Biochemist: How does a binder grip helices that mix greasy and aromatic side chains with charges of both signs? That is the problem this HTH-type transcriptional regulator poses.

The target is: MLKYGALDRLFQALADPNRRAMVEQLSRGPASVSELARPLEISLAAAVQHLEVLEASGLVRSRKVGRVRTCELEPAALQPVEQWIGERRKSWERRLDRLGEFLAQGAGEGDPAPPARRKAPRRKS

The starting 88-residue minibinder is: MSEEDEELVEKAVEEFREKFKDEPPLYQLLVKYVEGDMRRQARKQLKKLEGSEEKKEILVEAVLVEAIKFADDLLKTAREFIEEAEKQ

The predicted pose of the binder on its target:
Amino acid sequence: MLKYGALDRLFQALADPNRRAMVEQLSRGPASVSELARPLEISLAAAVQHLEVLEASGLVRSRKVGRVRTCELEPAALQPVEQWIGERRKSWERRLDRLGEFLAQGAGEGDPAPPARRKAPRRKS
Amino acid sequence: MSEEDEELVEKAVEEFREKFKDEPPLYQLLVKYVEGDMRRQARKQLKKLEGSEEKKEILVEAVLVEAIKFADDLLKTAREFIEEAEKQ
Repeated sequence: MLKYGALDRLFQALADPNRRAMVEQLSRGPASVSELARPLEISLAAAVQHLEVLEASGLVRSRKVGRVRTCELEPAALQPVEQWIGERRKSWERRLDRLGEFLAQGAGEGDPAPPARRKAPRRKS
Repeated sequence: MSEEDEELVEKAVEEFREKFKDEPPLYQLLVKYVEGDMRRQARKQLKKLEGSEEKKEILVEAVLVEAIKFADDLLKTAREFIEEAEKQ
């Protein structure tokens, strides 16, 4: 899978507020479909449809234990999000490191601008 | 870090928070992540900087500008994916 394709699918799965709320509840532990549906005041059929989208995205997995389907977050599903944030964080942190070093060396107060390329012909006599 | 340095950082953080105060809860998680990293970076860079108050203000302003860009980039990407999905 392309790494941006996995991130795209995760954000698309989270585009619906009910699905976001389900993921938040599952972050606290496994739950049945009815346990997820109740606080959202949606039908069981609607909750099943949302969970199918979440399962297809890789965010959620379910298991049957007897007649009960228990849903839980897939532990590795958020890794693309963490990587995406971390890559961008490192980039801006490096830019600030360079600025901090520049300021610490006295640049910006007493550091003259580099001379432009010299106009040597006029100086010859 | 001096108390004055901490005040400079927290003033910038308050300005950062104000900029994104109206974002929905999902996006607030991203904003809060950036806020934490903003504090870490400001403190890190201020500890290295032994200089005039002017240099410290320039540094913290740059941290604020870069943090806003970082948050905007994260929110833009997340919003584009979510909005596209909502249309389908």

Structural biologist: It must cover the hydrophobic groups while giving the polar ones partners. All structures and binding outcomes here are predicted, not measured. Each design modifies the template, meaning the best design so far.

Biochemist: Take L30F+I58A+I82P+E86D. In binder helix 3, Ile58 rests on target Leu103 and Ile82 grazes Phe11; Glu86 and helix 2's Leu30 lack steady partners. True or false: binding weakens.

Structural biologist: True, it is predicted to weaken. No reliable pose emerges, though proline may disrupt helix 3.

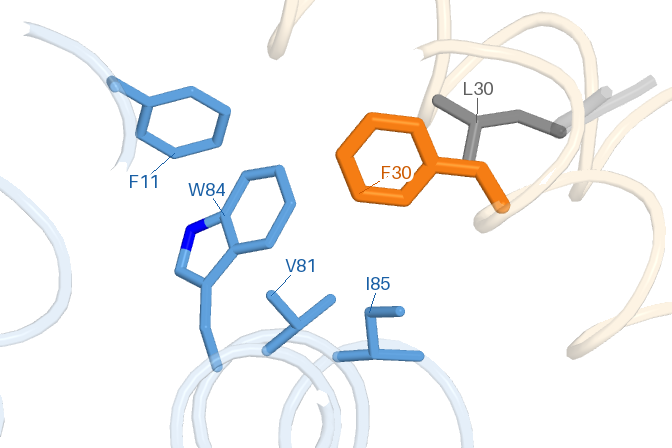
L30F near target Phe11, Trp84 and Ile85, with the old side chain gray, the new orange and target residues blue. In every panel, a dashed line is a polar contact in that particular model; some don't hold up in repeat predictions, and the text doesn't count them.

Biochemist: Evaluate L49Y+K55N+V63F+F70Y. Binder Leu49 and Lys55 meet target Leu103, Val63 meets Leu96, and Phe70 lies against Arg88, Arg89 and Trp92.

Structural biologist: It probably underperforms the template. Its placement is uncertain, but the larger rings may crowd the interface.

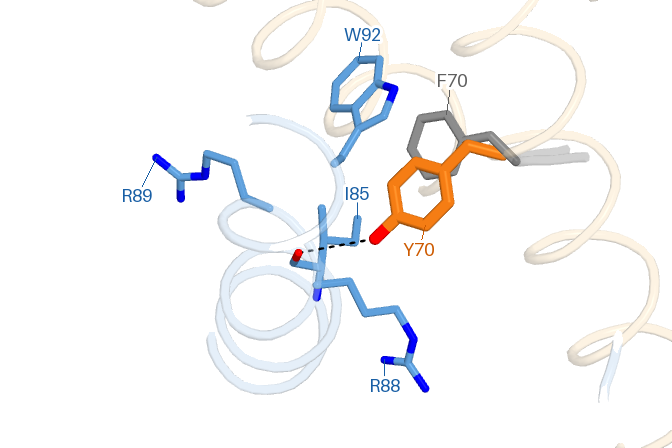
F70Y beside target Arg88, Arg89 and Trp92.

Biochemist: Binder Glu61, in helix 3, has no steady target contact. Would switching to E61A improve our hit?

Structural biologist: No, it is predicted to be a lateral move. Alanine finds no partner either, which likely explains it.

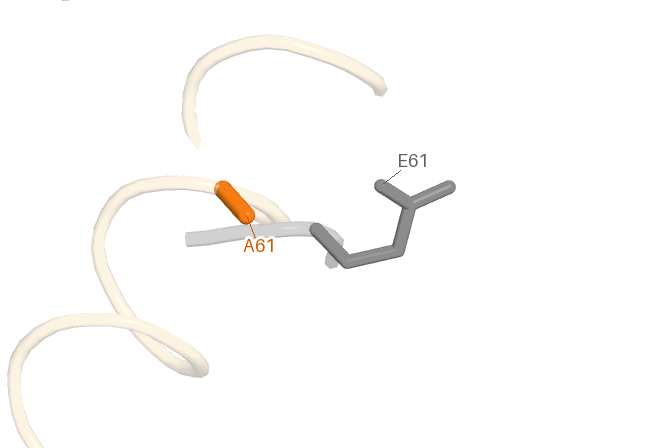
E61A, with no target residue close enough to draw.

Biochemist: Imagine only I58R, replacing the binder's isoleucine against target Leu103. How would affinity compare?

Structural biologist: Predicted affinity is comparable, so the template stays. Arginine hydrogen-bonds to the backbone of target Gly108, perhaps offsetting the lost packing.

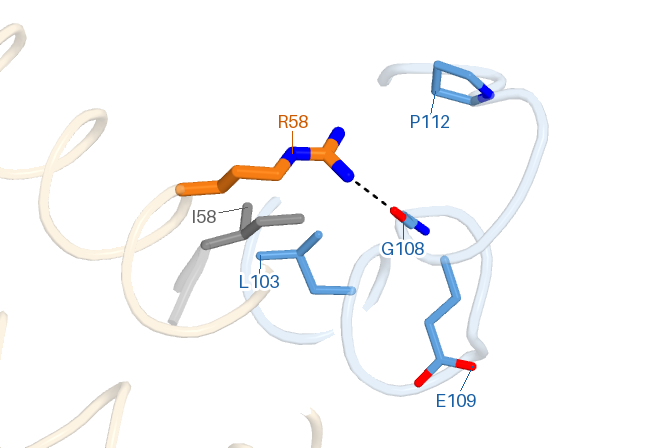
I58R near target Leu103 and Gly108.

Biochemist: Does K55W+E66K+T77I+E86M strengthen or weaken the complex? Binder Lys55 bonds to target Leu103's backbone, Glu66 pairs with Arg95, and Thr77 touches Trp84.

Structural biologist: It weakens the modelled complex, leaving no trustworthy pose. Lysine facing target Arg95 could turn attraction into repulsion.

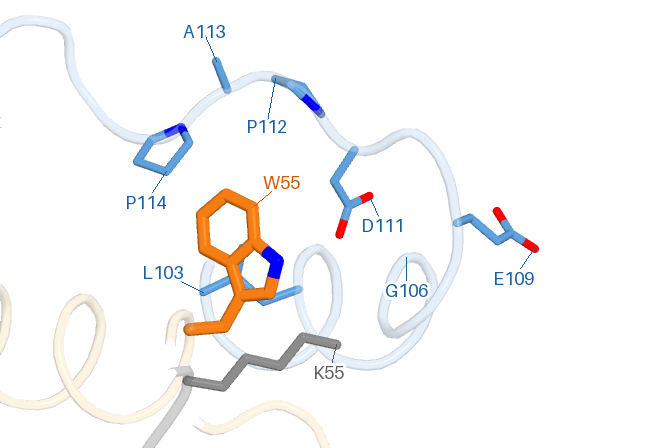
K55W near target Leu103 and Gly106.

Biochemist: I only have budget for improvements. Does M38Q+V63L+E66V+F81Y qualify? Binder Met38 grazes target Trp92, Val63 meets Leu96, Glu66 pairs with Arg95, and Phe81 covers Asp8 and Phe11.

Structural biologist: It doesn't; predicted binding falls sharply. The new contacts are uncertain, but valine cannot keep that salt bridge.

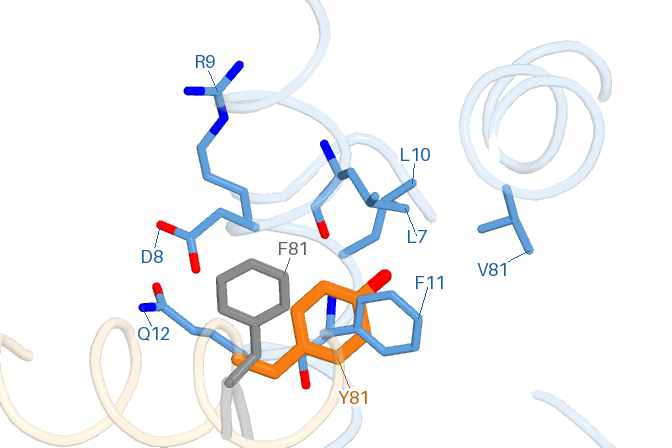
F81Y overlaid on the earlier pose, near target Asp8, Phe11 and Gln12.

Biochemist: Binder Ala67, in helix 3, just brushes target Trp92. True or false: A67S weakens binding.

Structural biologist: False, predicted binding strengthens, and this becomes the template. Serine hydrogen-bonds to Trp92, plausibly satisfying the indole NH with little added bulk. Binder Gln41 also gains hydrogen bonds to target Asp97 and the Glu93 backbone.

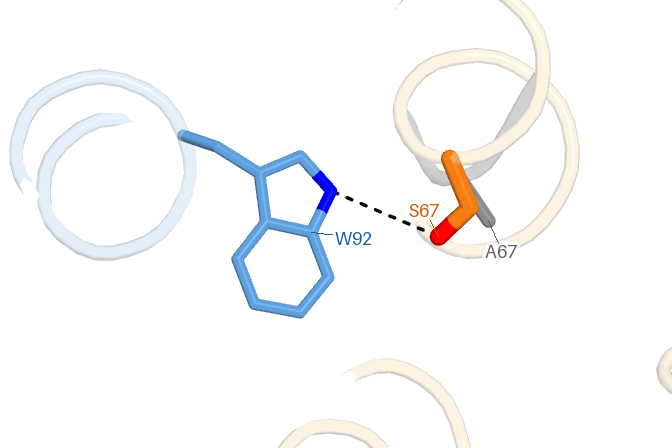
A67S beside target Trp92.

Biochemist: Evaluate Q41F+L49G+T77I+A78L. Besides those Gln41 bonds, binder Leu49 covers target Leu103 and Ala104, Thr77 meets Trp84, and Ala78 meets Phe11.

Structural biologist: It probably falls far below the template, with no dependable pose. Phenylalanine cannot make glutamine's hydrogen bonds and glycine removes packing; either could contribute.

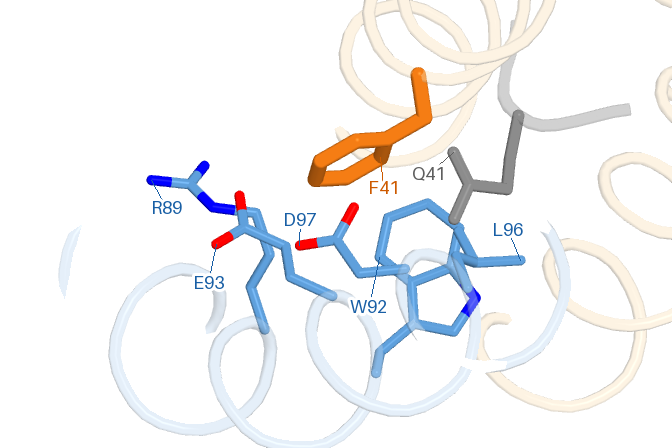
Q41F near target Trp92, Glu93 and Asp97.

Biochemist: Would Q45K+V63T+F70R+L74I improve our hit? Binder Gln45 bonds to target Asp97, Val63 meets Leu96, Phe70 spans Arg88, Arg89 and Trp92, and Leu74 covers Trp84 and Ile85.

Structural biologist: No, a large predicted setback. The pose is unresolved, but an arginine between target arginines may be repelled.

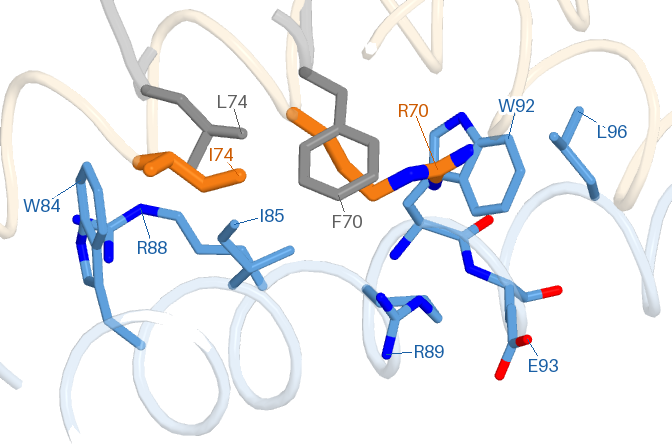
F70R+L74I overlaid on the earlier pose, near target Trp84, Arg88, Arg89 and Trp92.

Biochemist: Imagine M38V+Q45F+E66V+I82M. Binder Met38 skims target Trp92, Gln45 bonds to Asp97, Glu66 pairs with Arg95, and Ile82 touches Phe11 and Arg20. How would affinity compare?

Structural biologist: Expected affinity is much lower, with no clear docking. Losing the Arg95 salt bridge is again a suspect, though never isolated.

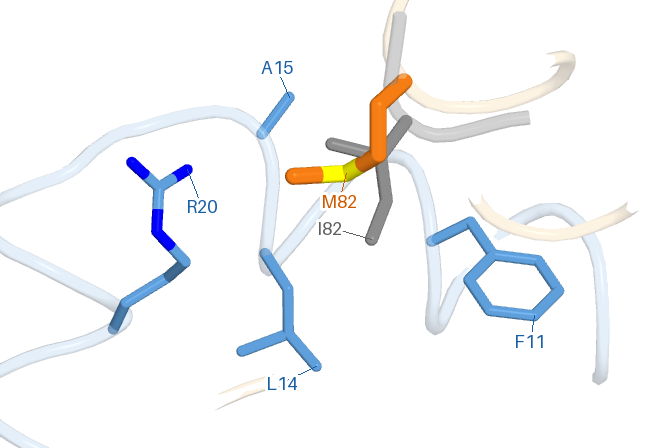
I82M near target Phe11, Ala15 and Arg20.

Biochemist: Does Q41R+E50P+S67G+F81S strengthen or weaken the complex? Binder Gln41 bonds to target Glu93 and Asp97, Ser67 bonds to Trp92, and Phe81 covers Asp8 and Phe11. Glu50, in a binder loop, has no steady partner.

Structural biologist: It greatly weakens the predicted complex, and the pose shifts. Binder Arg41 pairs with target Glu93 but approaches positive Arg89, Gly67 loses the Trp92 bond, and Ser81 touches Phe11. Binder Lys44 also loses its bridge to Asp97. The disrupted polar network may be responsible.

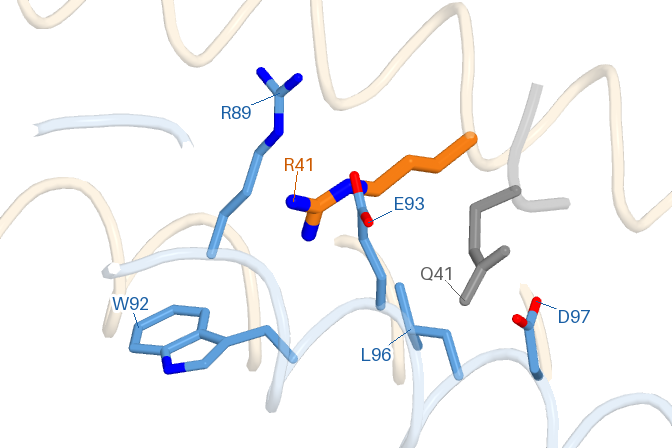
Q41R near target Arg89, Glu93 and Asp97.

Biochemist: Does Q41F+K48A+D73M+A78K earn a place in my budget? Besides Gln41's bonds, binder Lys48 skims target Glu101 and Ala104, Asp73 pairs with Arg88, and Ala78 meets Phe11.

Structural biologist: It doesn't; computed binding drops steeply. Without a credible pose, I can only suspect the lost polar pairings and a charge placed against target Phe11.

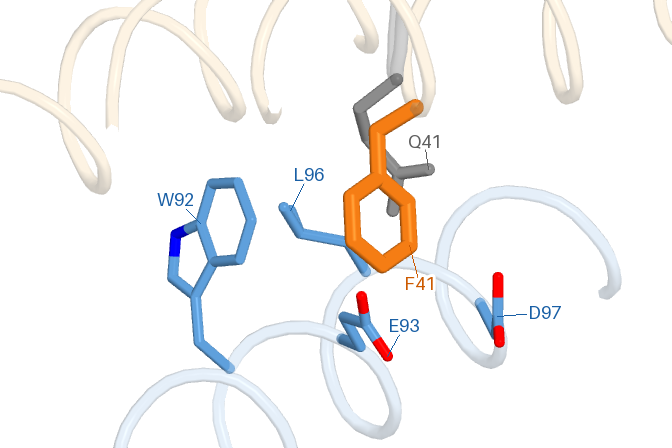
Q41F beside target Trp92, Leu96 and Asp97.

Biochemist: True or false: L30M+D37E+I82F+A85M weakens binding. Binder Leu30 grazes target Trp84 and Ile85, Asp37 pairs with Arg89, Ile82 touches Phe11 and Arg20, and Ala85 meets Gln12.

Structural biologist: True, as modelled. Binder Met30 and Phe82 reach target Phe11, but Glu37 sits near negative Glu93, and binder Glu86 loses a bridge to Arg20. Repulsion or added bulk may outweigh the new packing.

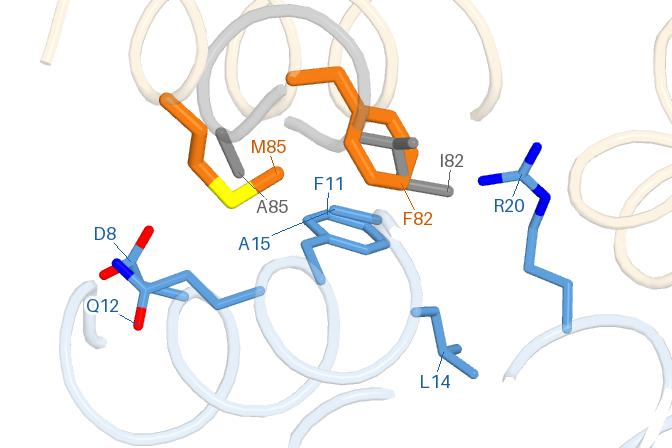
I82F+A85M near target Phe11, Gln12 and Ala15.

Biochemist: Evaluate L49E+E66D+F70Y+L74P. Binder Leu49 covers target Leu103, Glu66 pairs with Arg95, Phe70 meets Trp92, and Leu74 meets Trp84.

Structural biologist: It probably underperforms badly and cannot be placed reliably. Proline within helix 3 and a charge against target Leu103 are plausible causes.

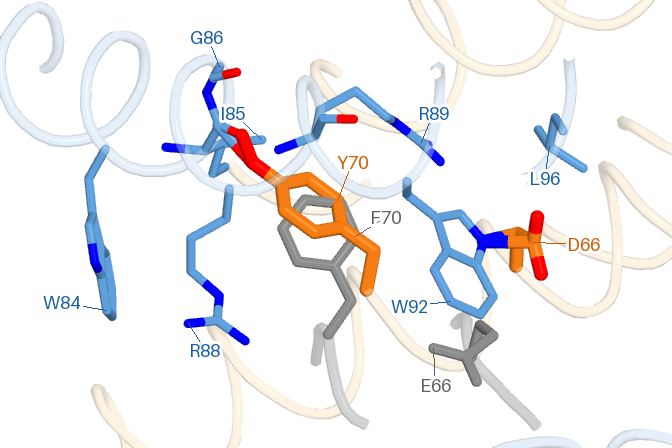
F70Y+E66D near target Arg88, Arg89, Trp92 and Leu96.

Biochemist: Binder Gln45, in helix 2, hydrogen-bonds to target Asp97. Would Q45L improve our hit?

Structural biologist: No, the prediction is about level, so the template stays. Leucine leans on target Leu96 instead, apparently an even trade.

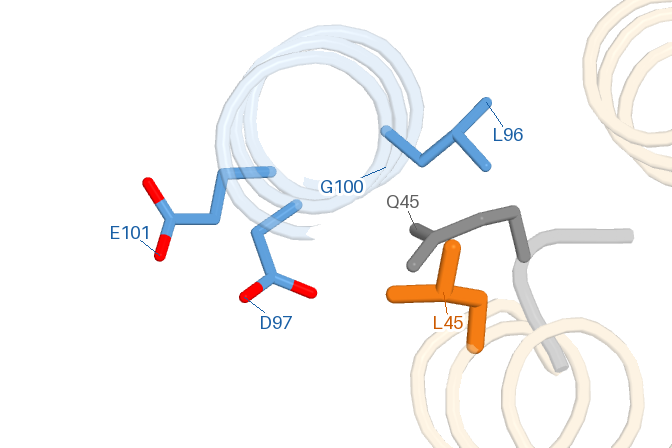
Q45L beside target Leu96 and Asp97.

Biochemist: Imagine F81S+I82V+E84K+A85G, near the end of helix 3. Binder Phe81 and Ile82 share target Phe11, Glu84 has no steady partner, and Ala85 meets Gln12. How would affinity compare?

Structural biologist: Predicted affinity is higher, making this the template. Binder Ser81 hydrogen-bonds to target Asp8 and, through its backbone, Gln12. Lys84 pairs with Asp8, Val82 covers Phe11 and Ala15, and Gly85 only grazes Gln12. Polar partners for Asp8 likely help, but F81S also appeared in a poor design, so credit belongs to the set.

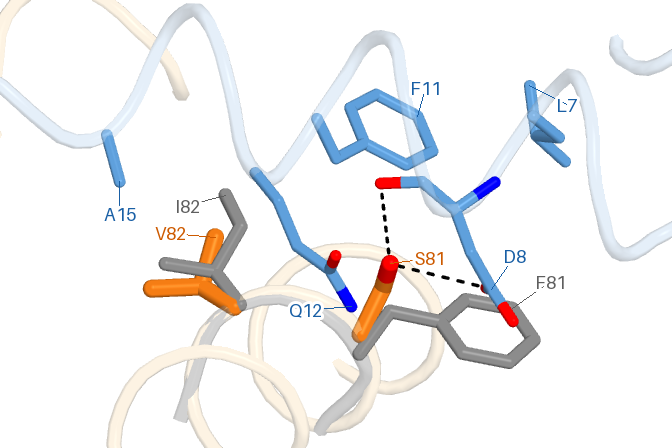
F81S+I82V near target Asp8, Phe11 and Gln12, with the old binder overlaid on the new pose.

Biochemist: Does D37S+Q45L+L59M+L75V strengthen or weaken the complex? Binder Asp37 meets target Arg89 and Trp92, Gln45 bonds to Asp97, Leu59 touches Leu99, and Leu75 lacks a steady partner.

Structural biologist: It strengthens the predicted complex and becomes the template. Binder Met59 spans target Leu96, Leu99 and Leu103, while Leu45 joins it on Leu96. Ser37 keeps Trp92 contact, binder Tyr33 engages Arg89, and Val75 stays unpartnered. Fuller coverage of the leucines may explain the gain, although Q45L alone was neutral.

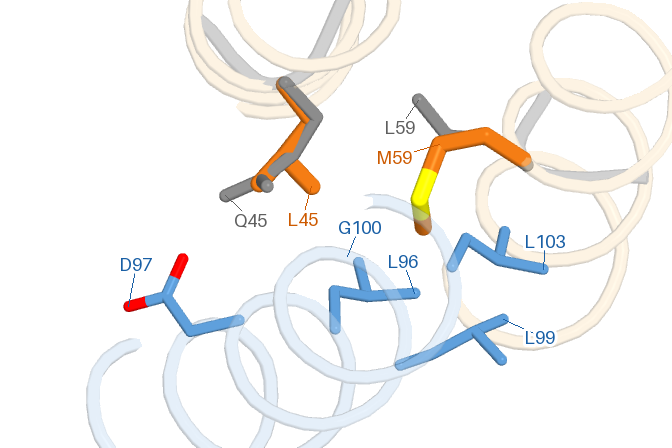
L59M+Q45L near target Leu96, Leu99 and Leu103, with the old binder overlaid on the new pose.

Biochemist: Which design is best overall?

Structural biologist: That one, carrying A67S, F81S+I82V+E84K+A85G and D37S+Q45L+L59M+L75V. It is predicted to bind far better than the start, with a confidently modelled interface.

Its sequence is: MSEEDEELVEKAVEEFREKFKDEPPLYQLLVKYVEGSMRRQARKLLKKLEGSEEKKEIMVEAVLVESIKFADDLVKTARESVEKGEKQ

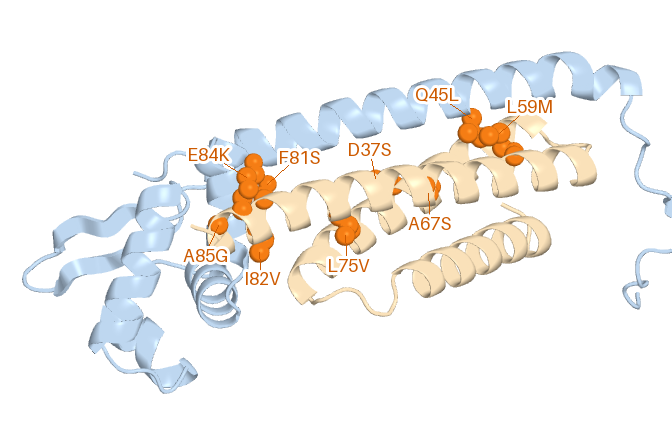
The final complex, target pale blue and binder pale orange, with changed side chains as orange spheres.

Biochemist: So what does this target want from a binder?

Structural biologist: The predictions favor hydrophobic side chains at binder positions 45, 49, 59 and 63, along target Leu96, Leu99 and Leu103. Centrally, they favor binder Phe70 and Leu74 against the target's tryptophans, with a small hydroxyl at 67 for Trp92. Around these, binder Gln41 and Lys44 engage target Asp97, while acids at 66 and 73 meet Arg95 and Arg88. Near target Phe11, compact residues at 78, 81 and 82 fit, with binder Ser81 and Lys84 serving Asp8.

They disfavor designs with prolines in helix 3, phenylalanine or arginine at 41, arginine at 70, or no acid at 66. Those warnings come from combined changes, so each remains an inference.